# Tuning a nanobody against a bacterial DUF2262 protein

The target was a bacterial DUF2262 domain-containing protein.

Target sequence: MTKAELETITVWDENGLGNLSLFIPLFSESLNVVLFPDYDQPREVTDKMTAIVNDLLQIKPEQLGRVKELLWEECLFAFHVADYGVEQQEGETHVEAHLREFGISNAEDALSKGTIKEIHIADEFTNRYAEIKVDTCSDNYISLVVKNGRIIDFGDDGVHLGWFEEDDLYLHKKRQKLMAE

Starting nanobody: QVQLQQSGGGLVQAGGSLRLSCAASGRKYRNSAKGWFRQAPGKEREFVGGISRFGLSTTYADSVRGRFTISRDDAKATVYLQMNSLKPEDTAVYYCATLLTSGFRRYPFYAGIWGQGTQVTVSS

Structure prediction before any mutation:
Amino acid sequence: MTKAELETITVWDENGLGNLSLFIPLFSESLNVVLFPDYDQPREVTDKMTAIVNDLLQIKPEQLGRVKELLWEECLFAFHVADYGVEQQEGETHVEAHLREFGISNAEDALSKGTIKEIHIADEFTNRYAEIKVDTCSDNYISLVVKNGRIIDFGDDGVHLGWFEEDDLYLHKKRQKLMAE
Amino acid sequence: QVQLQQSGGGLVQAGGSLRLSCAASGRKYRNSAKGWFRQAPGKEREFVGGISRFGLSTTYADSVRGRFTISRDDAKATVYLQMNSLKPEDTAVYYCATLLTSGFRRYPFYAGIWGQGTQVTVSS
């Protein structure tokens, strides 16, 4: 898509954010996309926003396997480190009790029992970032982080994308340390 | 849907300390990233600091770095703001919120679900 085409379909809201609907090939559905201008920038589509939109449109459906893998990892991590008040049955681990209570058996379930909500595009960083916002099967709201057209990891909605500027594995490493404790 | 109940706060002398609590009830987003914001009279609400889900990372505004510490107890679904070396400039209503979108630093409206607010007053 061109910058002019994106500008035509973008509606700027009262908070200065750009809203548009795009068909996203990766998910075979239309999703709301929210454009976050850099600080004090005018309400307009930028070249970087356009590049990030085109990155998203180029993600092939084969990447769904990566999405499932990340959502499964998120689910296992969430159930490892948190207590949702689930009562363990005899012979269950903490994680197993939560998987049973939430009805999650595998990566397919992790995707199918979650919801892809919308996509956020930030124009703040040197690299090109999009966040695919997901209501997860573990009742959390996360981002699948797209950096320069590649799905690299997931993070909390409060995560600073600047952490990925130097290390794609920044949050992955922190989760590994916590899981080992 | 999650609800956030704040506690703590009050009047304290400059140089003193306070601890604010933010307890989530309900199941949805109870373990999500959380942030603290503050609003002084006549000023816009500003970001104070945030903690990622499960405490993987914390972030602080420059004005509070080194004095304020955010922590969480996920068993209690509670996030804390420990405020040390308090100054009169820290006087504000403090809010906790879920951090449901990365835009919350510039667009506090995008933070998500908000607690009810807690007054902190620092006297000289």
């Amino acid at each position: 898509m061109t910058k002019a085409e994106l500008e035509t379909i973008t509606v700027w809201d009262e908070n200065g954010l750009g809203n548009l609907s795009l068909f996203i090939p990766l998910f075979s559905e239309s999703l709301n996309v929210v454009l976050f201008p850099d600080y004090d920038q005018p309400r307009e589509v930028t070249d970087k926003m356009t590049a990030i939109v085109n990155d998203l449109l180029q993600i092939k459906p084969e990447q769904l396997g990566r999405v499932k893998e990340l959502l499964w990892e998120e689910c296992l991590f969430a159930f490892h480190v948190a207590d949702y008040g689930v009562e363990q049955q005899e012979g269950e681990t903490h994680v197993e009790a939560h998987l049973r209570e939430f009805g999650i058996s595998n990566a397919e379930d992790a995707l199918s029992k979650g919801t892809i909500k919308e996509i956020h595009i930030a124009d703040e960083f040197t690299n090109r970032y999009a966040e695919i916002k997901v209501d997860t099967c573990s009742d959390n709201y996360i981002s699948l982080v797209v950096k320069n057209g590649r799905i690299i990891d997931f993070g909390d909605d409060g995560v600073h994308l600047g952490w990925f500027e130097e290390d794609d594995l920044y949050l992955h490493k922190k989760r590994q340390k916590l899981m080992a404790e | 849907q999650v609800q956030l109940q704040q506690s703590g706060g009050g009047l304290v002398q400059a140089g003193g300390s306070l601890r604010l609590s933010c307890a989530a009830s309900g199941r949805k987003y109870r373990n999500s990233a959380k942030g603290w914001f503050r609003q002084a009279p006549g000023k816009e609400r500003e970001f104070v600091g945030g903690i990622s889900r499960f405490g993987l990372s914390t972030t602080y505004a420059d004005s509070v770095r080194g004095r304020f510490t955010i922590s969480r107890d996920d068993a209690k679904a509670t996030v804390y703001l420990q405020m040390n070396s308090l100054k009169p400039e820290d006087t504000a209503v403090y809010y906790c919120a879920t951090l449901l979108t990365s835009g919350f630093r510039r667009y506090p409206f995008y933070a998500g679900i908000w607690g009810q607010g807690t007054q902190v007053t620092v006297s000289s």

All structures here were computer models, and every effect on binding was predicted from them rather than measured.

## Step 1: R27->L/S57->G

With R27->L in CDR1 and S57->G in CDR2, the nanobody scored above the starting design and became the parent for the next step. R27 had formed a salt bridge with target D139 and rested against target F102, whereas leucine found no steady partner. S57 had leaned on target W163, which glycine only grazed.

Elsewhere, binder R53 gained a hydrogen bond to target N140 and CDR3 reached target F36 and L161, while binder Y29 lost hydrogen bonds. This mixed exchange did not clearly explain the gain.

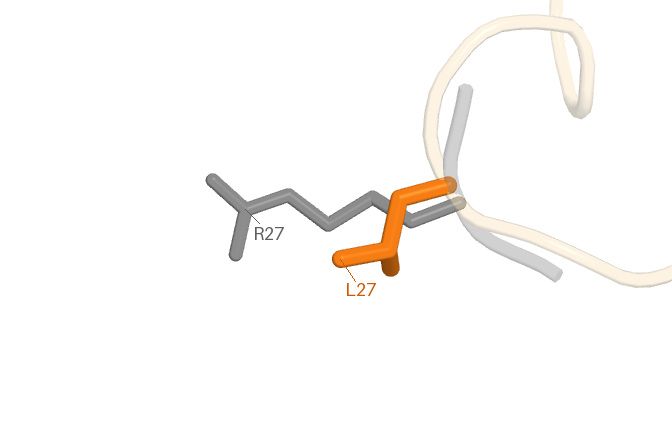
R27->L, with the old binder overlaid on the new pose; close-ups show old side chains in gray, new ones in orange and target residues in blue, though none is near enough to appear here. These views use one predicted model apiece and draw its polar contacts as dashes; the description keeps to bonds found in a majority of the models.

## Step 2: F54->Y/Y107->L

F54->Y/Y107->L made a better predicted binder, and both mutations were kept. In CDR2, tyrosine preserved the aromatic contact with F77 and V81 on a target helix but no longer reached A82. In CDR3, leucine gave up Y107's contacts with target L17, F36 and P37. The nanobody also shifted on the target, so the benefit may have come from its overall placement.

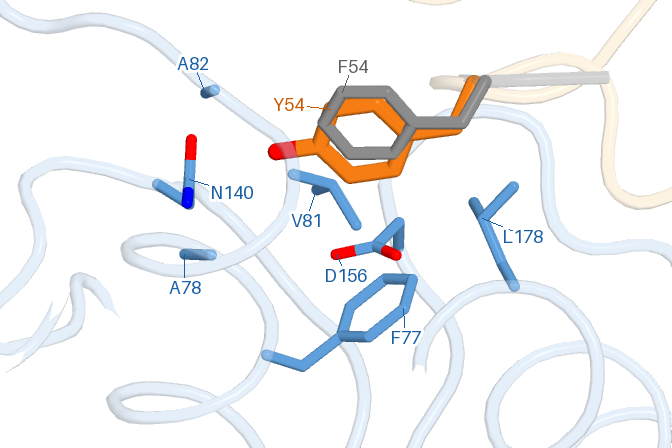
F54->Y beside target F77, A78, V81 and A82.

## Step 3: T101->E/G103->K/R105->G

The CDR3 variant T101->E/G103->K/R105->G scored far below the parent. Binder T101 and R105 had only brushed target H120 and Y39, respectively, and G103 had no steady contact. Yet the variant could not be placed reliably on the target. Rearranging charges and glycines may have altered the loop's shape.

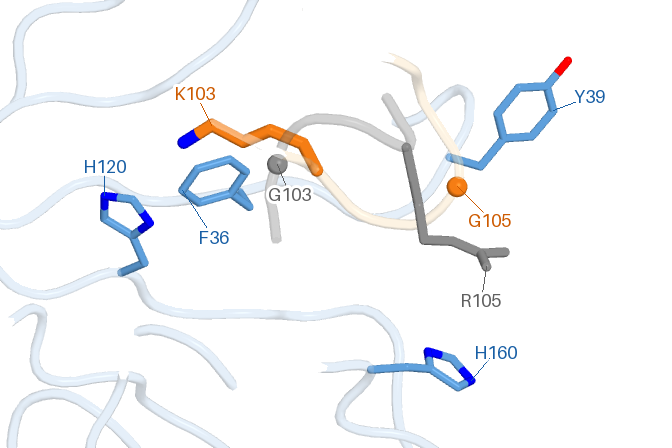
G103->K/R105->G with target F36, Y39, H120 and H160.

## Step 4: Y54->M/R106->S/F109->M

Y54->M/R106->S/F109->M was a much poorer predicted binder. It removed the binder's Y54 ring from target F77 and V81, its R106 salt bridge to target E124, and its F109 ring from target N15. Flexible methionines may be poor substitutes for flat rings, but no dependable model of the complex emerged to show what happened.

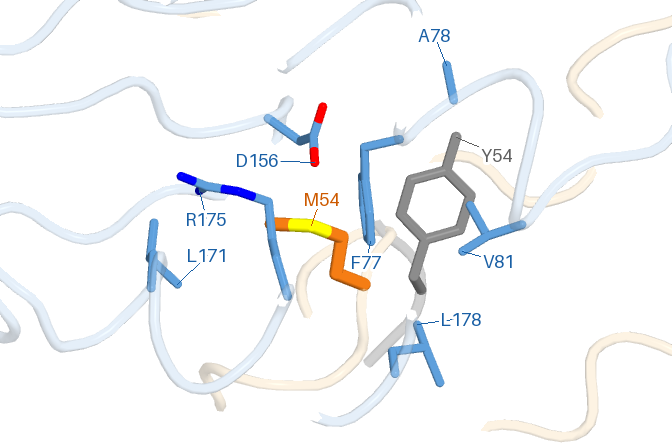
Y54->M overlaid on the parent's pose, near target F77, A78, V81 and L178.

## Step 5: S52->Y/R106->V

Pairing S52->Y with R106->V put the design far below the parent. In CDR2, the small S52 had sat against target G158 and W163; tyrosine touched V159 and W163 instead. Valine could not keep R106's salt bridge to target E124, and binder R53 lost its own to target D157. The bulky ring may have disturbed its neighbor, though the two mutations' effects could not be separated.

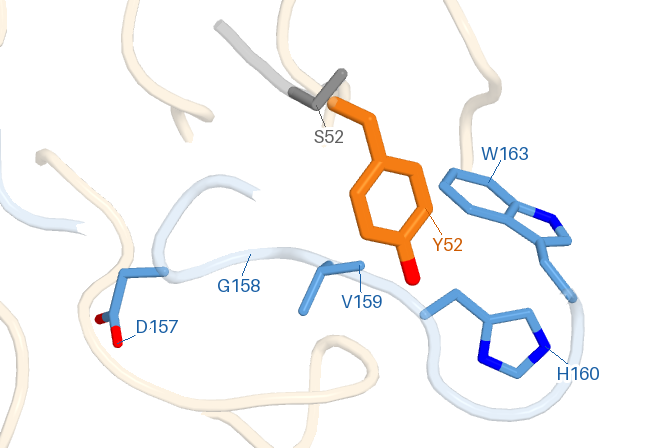
S52->Y next to target G158, V159, H160 and W163.

## Step 6: L27->R/F104->G/R106->A

L27->R/F104->G/R106->A scored above the parent and replaced it. The restored R27 formed a salt bridge, this time with target D83. In CDR3, F104 had made only a glancing contact with target V159, and glycine lay lightly against a patch including target E124, F125 and L161. Alanine gave up the salt bridge to target E124, showing that it was dispensable here.

Binder L100 settled against target Y141 and D157, and the backbone of binder T101 gained a hydrogen bond to target K133. Trimming two large side chains may have let the loop sit better.

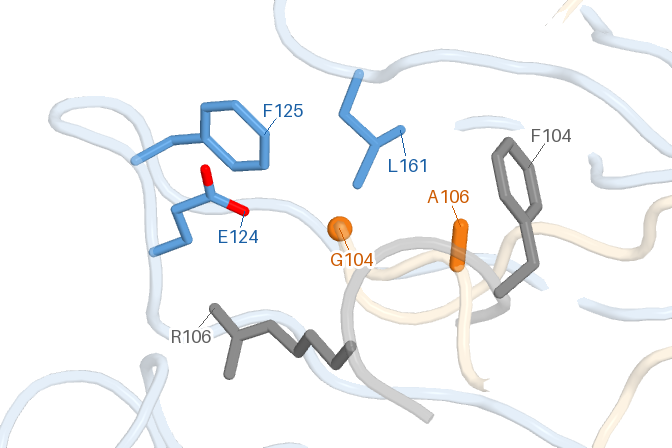
F104->G/R106->A near target E124, F125 and L161, with the old binder overlaid on the new pose.

## Step 7: L99->D/L100->M

L99->D/L100->M, in CDR3, gave a poorer predicted binder. L99 had skimmed target D157 and G158, and aspartate put a negative charge beside the already negative D157, probably causing repulsion. Methionine failed to keep L100's contacts with target Y141 and D157, and binder T101 lost its backbone hydrogen bonds to target K133 and D157.

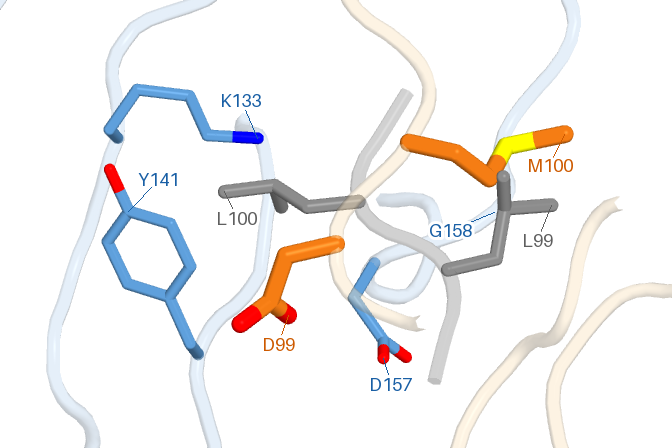
L99->D/L100->M among target K133, Y141, D157 and G158.

## Step 8: L99->P/G103->H

With L99->P/G103->H, the design fell far below the parent. Proline touched target Y141 and D157, while histidine met target F36 and A122 and hydrogen-bonded to E124. In exchange, G103's backbone hydrogen bond to target E131 disappeared, binder L100 left target Y141, and binder S52 and T58 let go of target W163. Adding a proline and removing a glycine both restrict a backbone, which may have cost more than the new contacts returned.

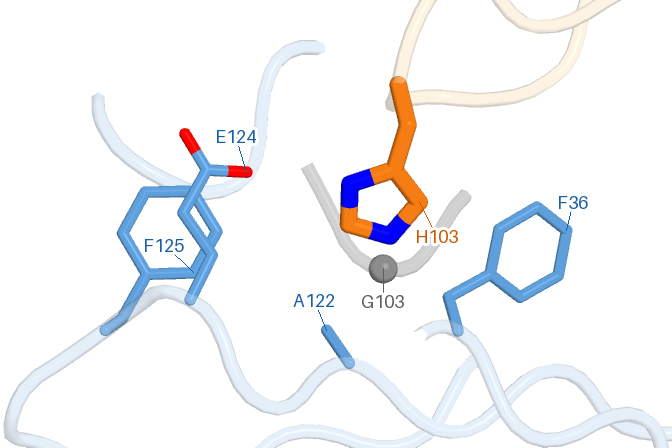
G103->H near target F36, A122, E124 and F125, with the old binder overlaid on the new pose.

## Step 9: S52->T/G103->F

A much poorer predicted binder came from S52->T/G103->F. Threonine kept serine's contact with target W163. Phenylalanine lay against target G158, H160 and W163, and its backbone bonded to target V159 instead of E131. Binder T58 and T59 lost contacts with W163 and H160, which suggested that the new CDR3 ring competed with CDR2 for the same surface.

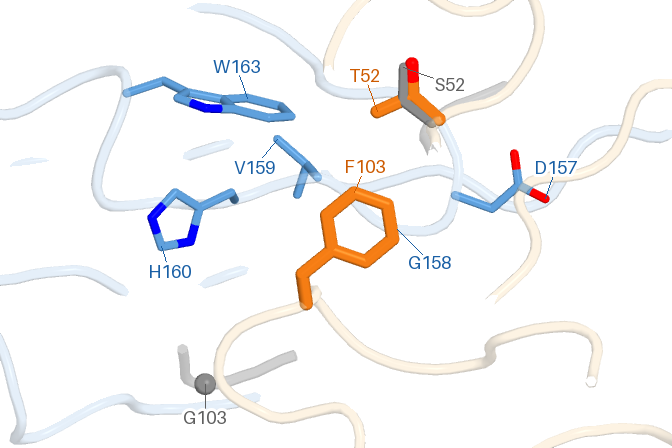
S52->T/G103->F by target G158, V159, H160 and W163, with the old binder overlaid on the new pose.

## Step 10: S52->A/L107->F

S52->A/L107->F scored far below the parent. Phenylalanine touched target F36, as leucine had. Alanine lost target W163 and only grazed D156 and G158, while binder R53, T58 and T59 each lost an interaction. New contacts from binder Y29 did not compensate. Since alanine is smaller than serine, bulk alone seemed unlikely to explain the results at position 52; the hydroxyl may help organize CDR2.

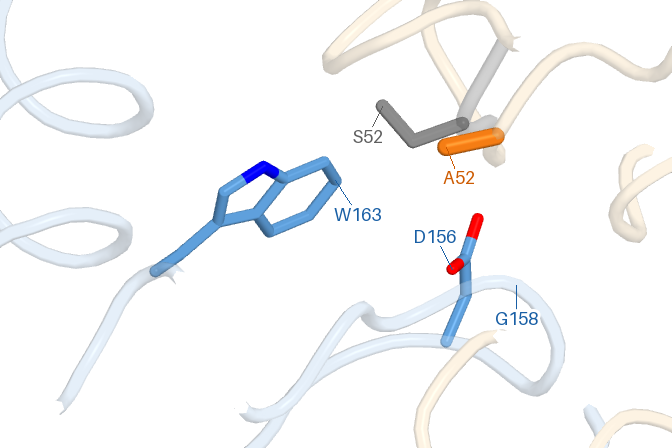
S52->A with target D156, G158 and W163.

## Step 11: R53->I/S102->R

The R53->I/S102->R variant was a far poorer predicted binder. Isoleucine retained the backbone hydrogen bond to target D156 but could not replace R53's salt bridge to target D157. Arginine at 102 still touched target F36 and H120, without serine's hydrogen bonds to H120 and K133. The nanobody shifted, perhaps to accommodate the longer side chain, and its A33 came away from target D157.

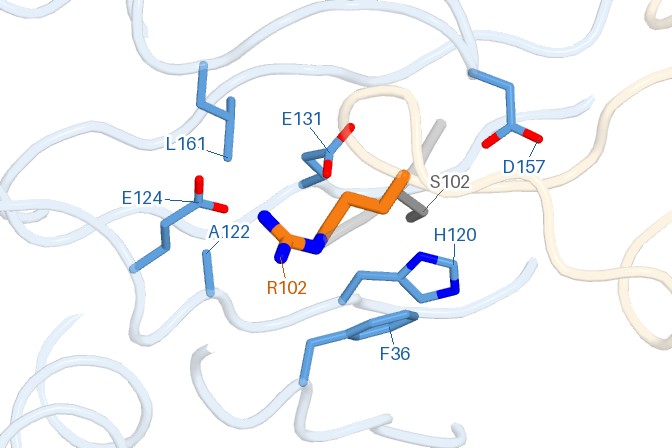
S102->R among target F36, H120, A122 and E131.

## Step 12: S52->V/F109->P

S52->V/F109->P landed far below the parent. Binder S52 had rested on target W163, and binder F109 on target N15 and L17. The variant's placement was too uncertain to read new contacts from. Losing the hydroxyl, losing the ring or constraining CDR3 with proline could each have contributed.

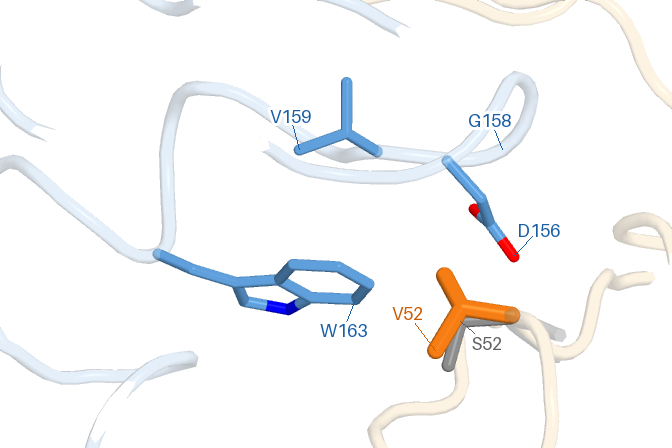
S52->V alongside target D156, G158, V159 and W163.

## Step 13: S52->L/L56->D

Two CDR2 mutations, S52->L/L56->D, produced a much poorer predicted binder. Leucine at 52 kept target W163 and added D156 and G158. Aspartate formed a salt bridge with target K174 but abandoned L56's contacts with target F77 and R175. The nanobody moved, and its Y54 lost target V81. An exposed salt bridge was plausibly a poor trade for nonpolar packing against the helices.

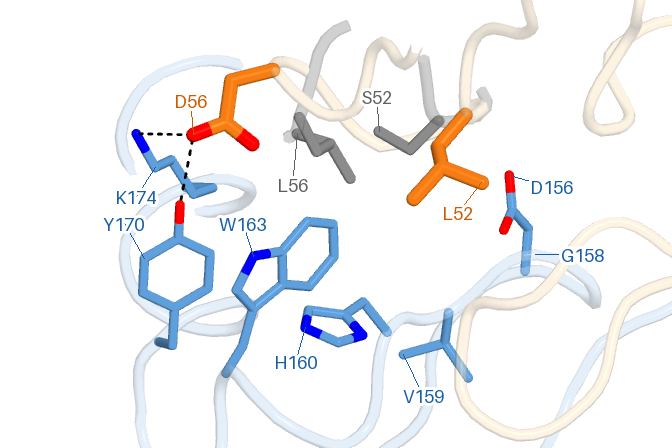
S52->L/L56->D near target D156, G158, W163 and K174.

## Step 14: N31->W/L107->Y

N31->W/L107->Y scored above the parent and was carried forward. In CDR1, N31 had lacked a steady partner, whereas the large tryptophan reached target A82 and D83. The restored Y107 touched target F36, like the leucine before it. Binder R27 also gained contact with target Y84, and binder R105 formed salt bridges with target D38 and E124. The likely advantage was a broader interface with existing contacts intact, although neither mutation was tested alone.

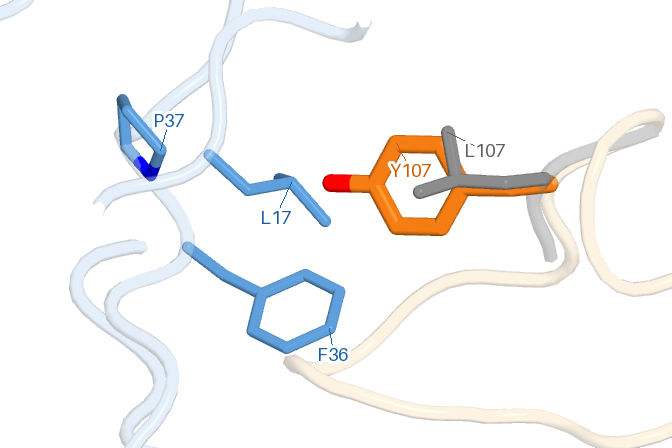
L107->Y beside target L17, F36 and P37.

## Step 15: R53->K/S102->Q/R105->N

R53->K/S102->Q/R105->N yielded a far poorer predicted binder. Lysine stayed against target D156 but, despite its charge, lost the salt bridge to D157. Glutamine bonded to target E131 in place of S102's partners, H120 and K133. Asparagine replaced R105's salt bridges with hydrogen bonds to target E124. Binder T101 also lost bonds to target K133, D157 and V159, suggesting that the disruption spread through the polar network.

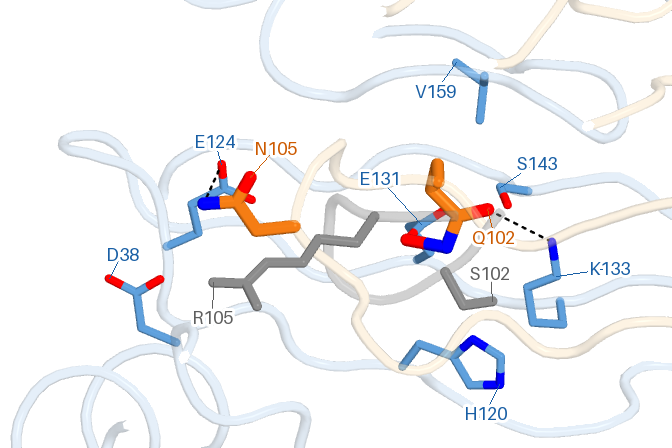
S102->Q/R105->N with target D38, H120, E124, E131 and K133.

## What this target wants

The best design came from step 14 and was a far better predicted binder than the start. Its net mutations were N31->W/F54->Y/S57->G/F104->G/R106->A.

Final nanobody: QVQLQQSGGGLVQAGGSLRLSCAASGRKYRWSAKGWFRQAPGKEREFVGGISRYGLGTTYADSVRGRFTISRDDAKATVYLQMNSLKPEDTAVYYCATLLTSGGRAYPFYAGIWGQGTQVTVSS

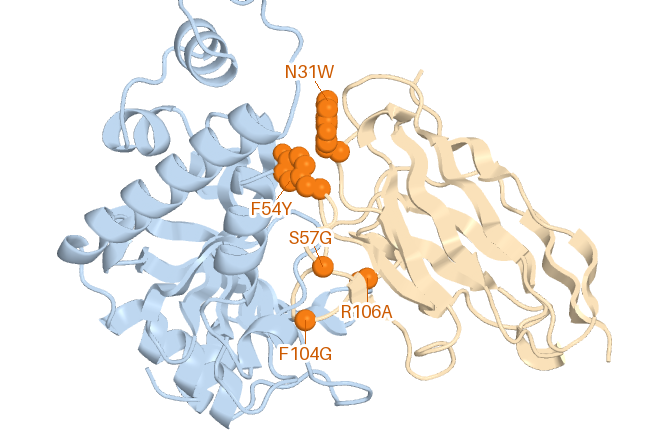
The final complex, with the target in pale blue, the binder in pale orange and side chains that differ from the start as orange spheres.

The predictions favor a close polar fit at the center. Binder R53 paired with target D157, binder T101 hydrogen-bonded along the target backbone at D157 and V159, and the small S102 and G103 bonded to target H120, K133 and E131. Serine also appeared to suit binder position 52, beside target W163. Every variant replacing one of these residues scored far lower, though each carried other mutations too.

Around that center, the predictions favor aromatic or nonpolar binder side chains: W31 on target A82 and D83, Y54 and L56 around target F77, L100 on target Y141, Y107 and Y110 on target F36, and F109 on target N15 and L17. Arginine at binder 105 complemented target D38 and E124, while binder 104 and 106 could be small.

They argue against acidic residues at binder 56 and 99, bulk at 102 and 103, and new contacts made at the expense of the network around target D157.